The target is a lipoprotein from Sphingorhabdus, or possibly one domain of it, with the sequence: MRWNHLILLPLLALAACVPSKPEPVPQPKPQPAPPAVVEAPKPVRPTGEWIDWPLAPGTWVYRTDARGSLALFGPAGANATVTLRCDRSRSRIYLSVNGSGHSGTFLIRTSSTMKAFEPVQASNEPPYVAAEIMPRDAILDAIAYSRGRFAVEVGGLRPLAIPNWNEISRVVEDCRS

The starting design is a 63-residue minibinder: QDENPDLSDAEYRRAKKIINKYYGQPDKPREIAADYAAQGFEVEDPRALAKDSKGFARYVRRR

In silico complex, binder last:
């Protein structure tokens, strides 16, 4: 039946290259990263444990759109500091942070576990660096149920401690339903 | 920022799932308290909890 085309489609990236997905605004699409030669120096890391870092300022806002849903975190009137997007057609969740000049890893820390991802430059104006996360990845549950906060450390960018409000759970559930 | 270290991770997750059902509904303190009680929790000041759902852990205790 129709199932022979589904998953066995070899989770292979070839499908990712063939489908000409429309270019929506800020998407976690790999661009040719800036050449390694422009790699910026790593910022000074705050001292102490991530649980004790000051929370980044802002609030979460939940929205739906044609791609699925997203949650945006940041101060009112500014570009979002962090976004979490459910892209239904790609069956992917993207966690993005505002910034450029990334290096190394995209590390997520929670009260129960941590996980590293390969950072990709998702857009340049305004600049965002993203981690591509499978919708059933346990790290998403660890983020949603972390005690009060989670942290994001992207090489080359300032580390962030972020409150884990209910909007996160909504976006994750949207990509699992 | 562990607002209630006496709750285990499993208890914290269950408690958050309860308050998540009432997100954006600050006028439901009786329903919130009843749902918590049904899961073996006690709620200290259900009205305050309903208005401060993001800080839910401060208001919830294991029975």

The site spans helices and loops around target Y145, R147 and N164 to E167, which the binder meets with its first helix and several loop residues. All structures and binding effects described here come from prediction, not measurement.

## Round 1

D9E, R13Q, N20T and K54Q together probably impair binding severely. The original residues contact target R147, Y145, N166 and W165, respectively. The variant has no reliable modelled position, and no single substitution can be blamed.

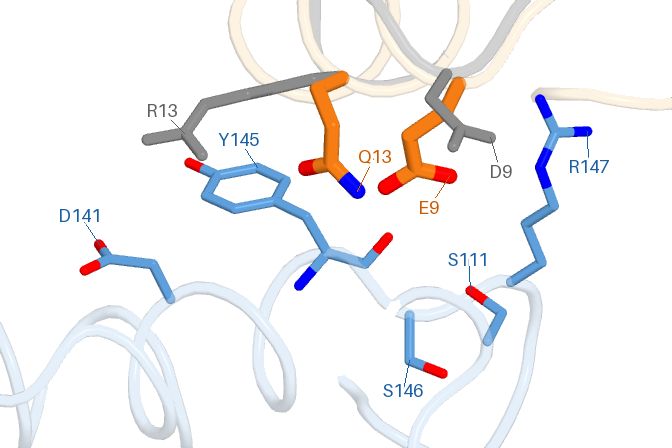
R13Q and D9E overlaid on the starting pose, with old side chains gray, new ones orange, and target residues including Y145 and R147 blue. The close-ups each come from a single predicted structure, whose polar contacts are dashed; the text follows the consensus of the predictions, so the two can differ.

## Round 2

With Q1F, N4A, K16S and Y23F introduced, predicted affinity falls sharply, and the pose becomes uncertain. Binder K16 hydrogen-bonds to the backbone of target A144 and N164, so serine's shorter reach is one possible cause.

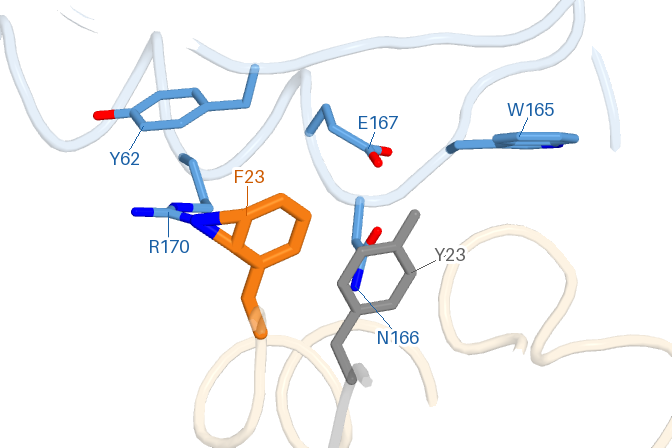
Y23F near target Y62, N166, E167 and R170.

## Round 3

Think of Y23F, R30D, A38S and K54H as a large predicted downgrade. Phenylalanine cannot keep the tyrosine's hydrogen bond to target E167, while binder R30 and A38, in helix 2, have no steady contacts to lose. Without a dependable pose, the cause stays open.

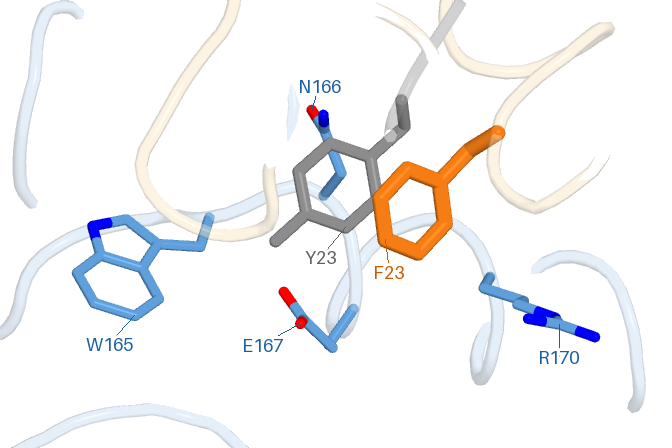
Y23F beside target W165, N166, E167 and R170.

## Round 4

If D9Q alone is introduced, binding is expected to weaken greatly. Binder D9, in helix 1, forms a salt bridge with target R147. Glutamine is longer and uncharged, and the variant cannot be placed reliably, suggesting that this charge pair anchors the interface.

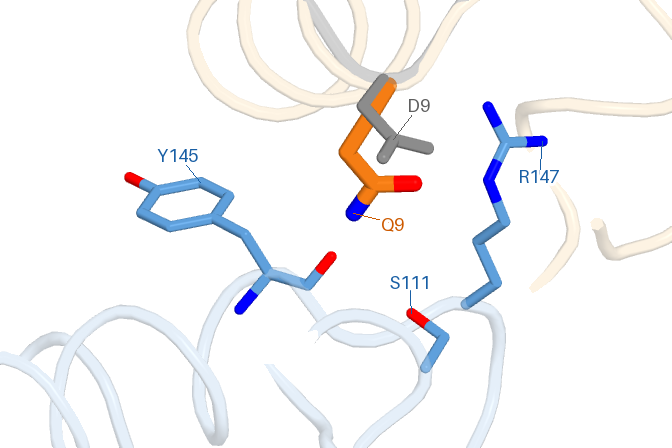
D9Q overlaid on the starting pose near target Y145 and R147.

## Round 5

K54H is a probable improvement to binding, and the variant becomes the current lead. This loop position rests against target W165 before and after. Histidine's flat ring may suit the tryptophan better than a flexible, charged lysine does.

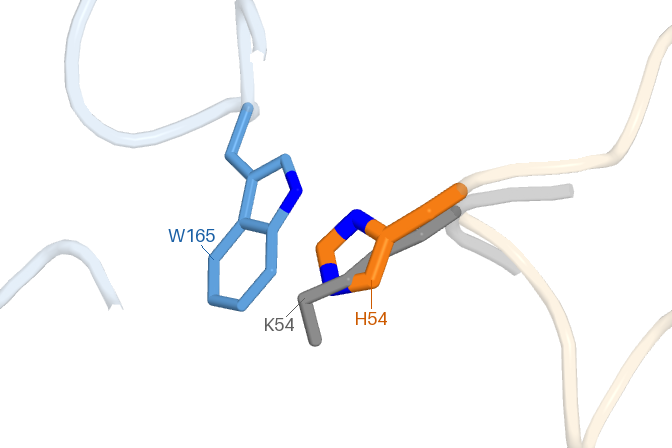
K54H beside target W165.

## Round 6

With Q1Y, E3K, Y23L and H54Q introduced, computed affinity drops steeply. Binder Y1 lies against target I51, R147 and R149, binder L23 reaches target R170, and binder Q54 bonds to the backbone of target N166. Lost hydrogen bonds, from binder Y23 to target E167 and binder Y12 to target G148, or the lost histidine ring may outweigh these gains.

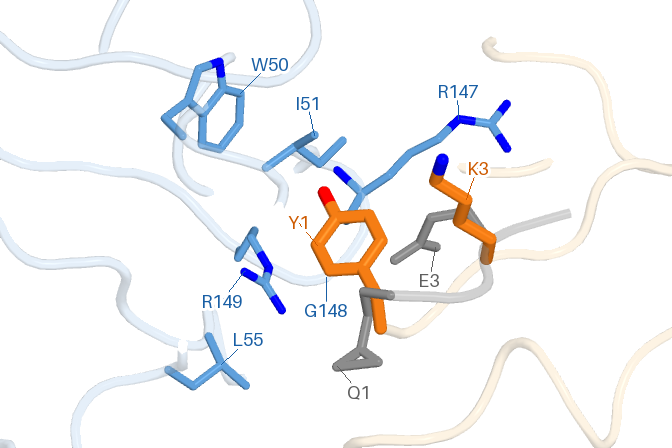
Q1Y and E3K near target I51, R147 and R149.

## Round 7

Think of Y23F, R30G, R47V and R63A as neutral for predicted binding; they are not kept. Binder F23 trades the hydrogen bond to target E167 for packing against target Y62 and R170, while the other substituted positions make no steady contact. Binder N20 switches from target N166 to S169, and binder S53 bonds to N166 instead.

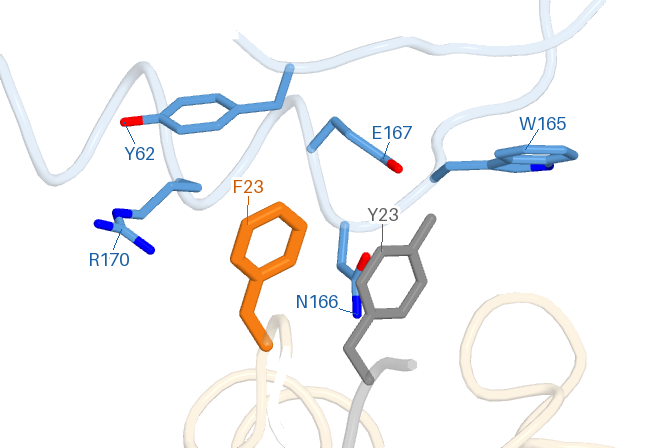
Y23F among target Y62, N166, E167 and R170.

## Round 8

If E3W, R13I, K16S and Y23F are introduced, binding is predicted to weaken greatly. No trustworthy pose emerges. Isoleucine cannot keep the current lead's salt bridge from R13 to target D141, and binder K16 is again shortened, but the effects cannot be separated.

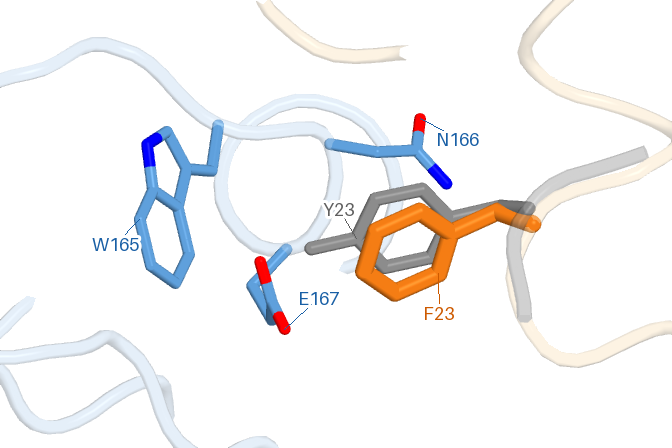
Y23F overlaid on the current lead's pose near target W165, N166 and E167.

## Round 9

E3R, L7E, K16L and Y23E probably impair binding heavily. The placement is unresolved, but leucine lacks the amine that bonds to the target backbone, and glutamate at binder position 23 could repel target E167.

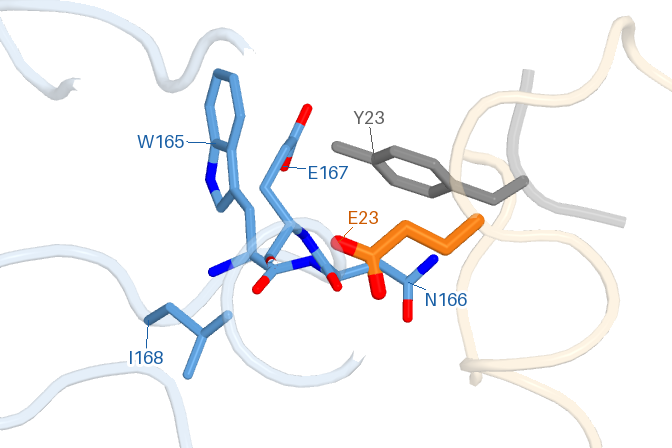
Y23E overlaid on the current lead's pose near target N166 and E167.

## Round 10

With Q1K, E3L, R13Q and Y23A introduced, predicted affinity plunges, leaving no convincing pose. Alanine removes the ring that lies against target N166 and E167, and glutamine removes the charge paired with target D141. Either could contribute.

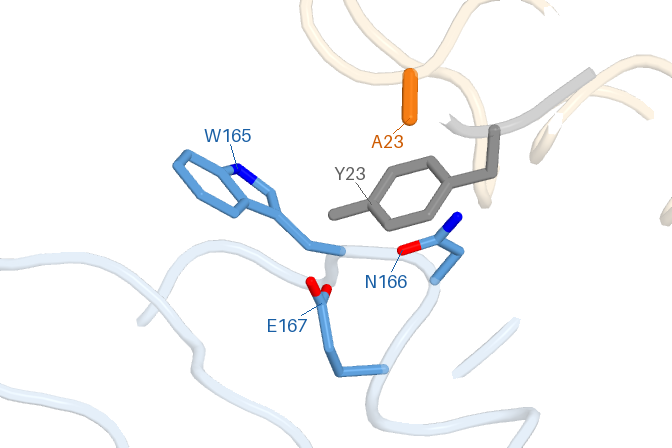
Y23A beside target W165, N166 and E167.

## Round 11

Think of E3P, R13E, A15L and H54R as a major downgrade to modelled binding. The pose is uncertain. Charge reversal at binder position 13 may repel target D141, and arginine replaces the histidine ring beside target W165.

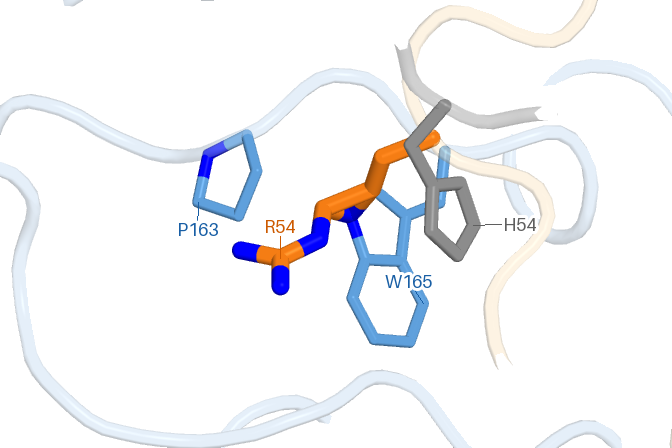
H54R near target P163 and W165.

## Round 12

If Q1M, L7G, K16S and H54F are introduced, much weaker binding is expected. The variant finds no reliable placement. Glycine may loosen the binder loop that bonds to target R147, and serine again shortens binder K16, so phenylalanine's fit against target W165 cannot be judged.

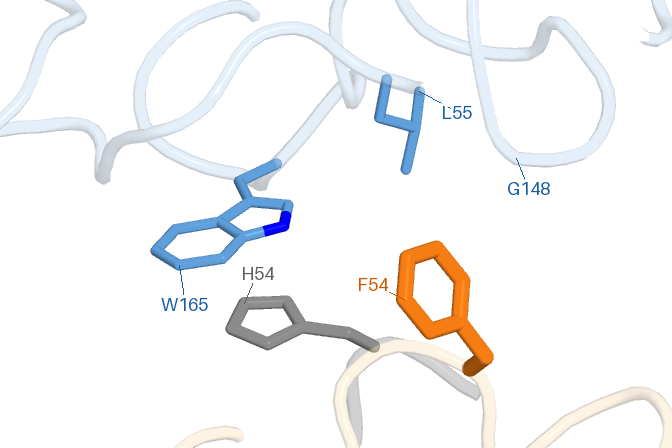
H54F overlaid on the current lead's pose near target L55, G148 and W165.

## Round 13

R13H, K17M, Y23I and H54N amount to a probable large loss of binding. Binder R13 and K17 both lean on target Y145, and the other substitutions remove rings facing target W165 to E167. With no credible pose, the contacts cannot identify a cause.

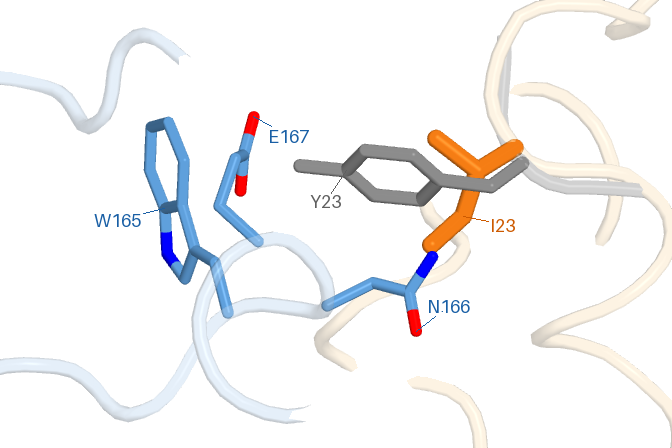
Y23I overlaid on the current lead's pose near target W165, N166 and E167.

## Round 14

With E3P, R13E, K17R and H54R introduced, computed affinity falls sharply and the pose is again unsettled. K17R preserves the charge beside target Y145. The remaining substitutions repeat round 11, making them the likelier source of trouble.

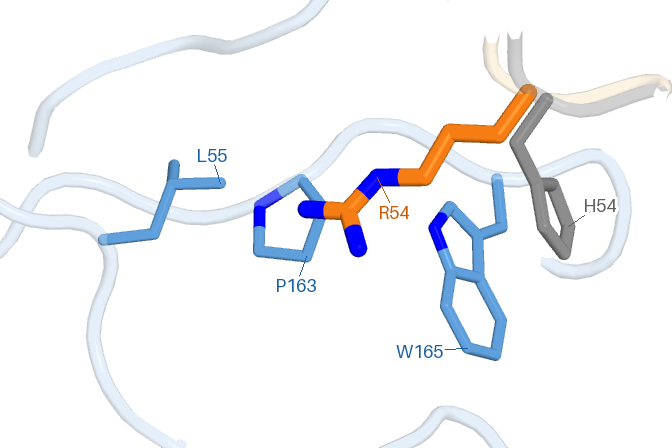
H54R overlaid on the current lead's pose near target L55, P163 and W165.

## Round 15

Think of L7A alone as a large predicted downgrade. Binder L7 hydrogen-bonds to target R147 through its backbone, which alanine retains, so that contact does not explain why the pose becomes unreliable. The leucine side chain may help hold the loop in shape.

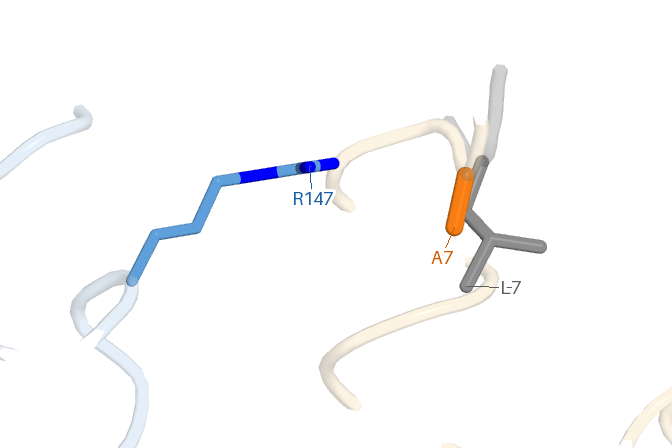
L7A beside target R147.

## Round 16

If R13I, Y23F, E44S and G55Q are introduced, binding is predicted to improve, and all four pass into the current lead. Binder I13 gives up the salt bridge to target D141 but still touches target Y145. Binder F23 loses the hydrogen bond to target E167 and adds packing against target Y62 and R170, while binder N20 moves from target N166 to S169. Binder S44 and Q55 make no steady contact.

Better nonpolar packing is plausible, though no substitution is isolated. Round 8 shares R13I and Y23F, which points toward E3W or K16S as the problem there.

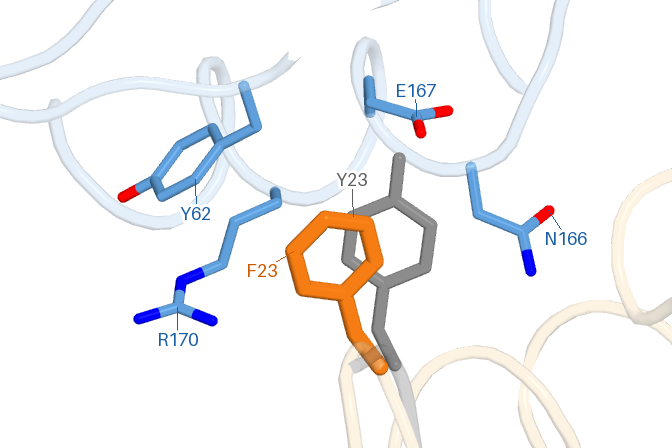
Y23F near target Y62, N166, E167 and R170, with the previous binder overlaid on the new pose.

## Round 17

D2N, L7I, I13L and K16Y probably impair binding severely. No clear pose results. Tyrosine may be too bulky where lysine reaches the backbone of target A144 and N164, and isoleucine's different branching may disturb the loop beside target R147.

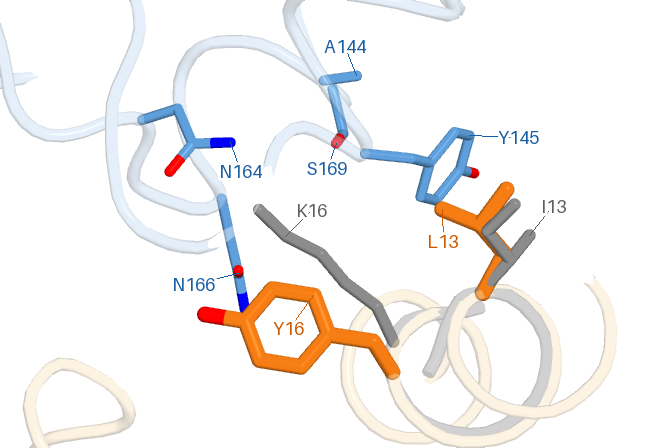
K16Y and I13L overlaid on the current lead's pose near target A144, Y145 and N164.

## Round 18

With F23Y alone introduced, predicted affinity falls. Restoring the hydroxyl recovers the hydrogen bond to target E167 but costs the contact with target Y62. In this background, packing against that aromatic ring appears to be worth more than the polar bond.

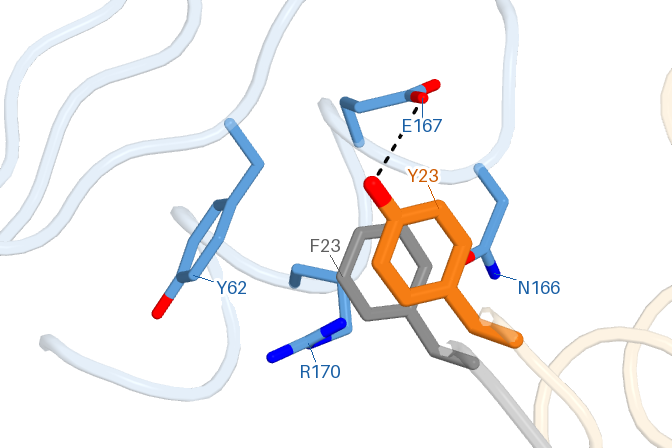
F23Y among target Y62, N166, E167 and R170.

## Round 19

Think of D2L, E3D, K21R and D52R as a predicted upgrade, and all are kept. Binder L2 rests against target R147, which the aspartate only grazes. Binder D3 keeps its predecessor's contact with R147, adds a backbone hydrogen bond to it and touches target G148. Binder N20 regains its bond to target N166, while binder R21 and R52 make no lasting contact. A closer wrap around target R147 may explain the gain, but the credit belongs to the set.

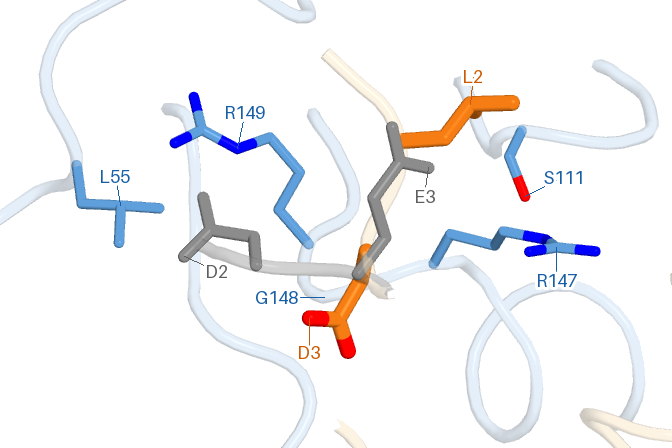
E3D and D2L near target R147, G148 and R149.

## What the target wants

The best design comes from round 19 and is predicted to bind far better than the start, with a confidently modelled interface. It carries D2L, E3D, R13I, K21R, Y23F, E44S, D52R, K54H and G55Q: QLDNPDLSDAEYIRAKKIINRYFGQPDKPREIAADYAAQGFEVSDPRALAKRSHQFARYVRRR

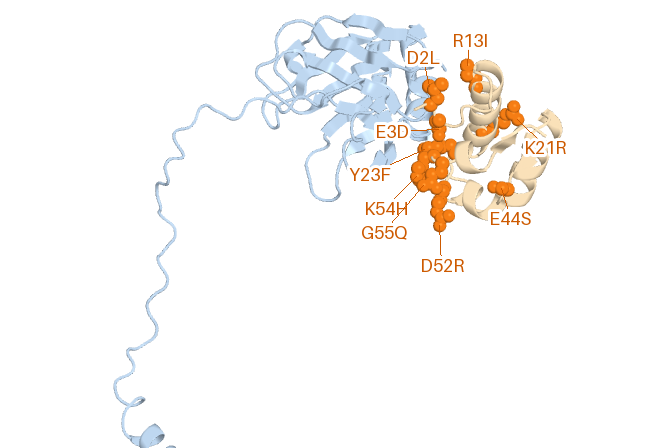
The final complex, with the target pale blue, the binder pale orange, and side chains that differ from the start as orange spheres.

The predictions favor a binder that surrounds target R147, with backbone hydrogen bonds from binder positions 3, 4, 7 and 8, packing from L2 and Y12, and an aspartate at 9. Binder D9 and L7 are the clearest residues to keep, since D9Q and L7A are each very costly alone.

Along helix 1, the favored design sets the aliphatic parts of I13, K16 and K17 against target Y145. Binder K16 also bonds to the target backbone, and binder N20 supplies an amide for target N166 and S169. Further along the site, the predictions prefer phenylalanine to tyrosine at binder position 23, facing target Y62 and R170, and histidine to lysine at 54, facing target W165.

The predictions also argue against replacing binder K16, placing an acid at 13 or removing the aromatic ring at 23, although those warnings rest only on combined substitutions.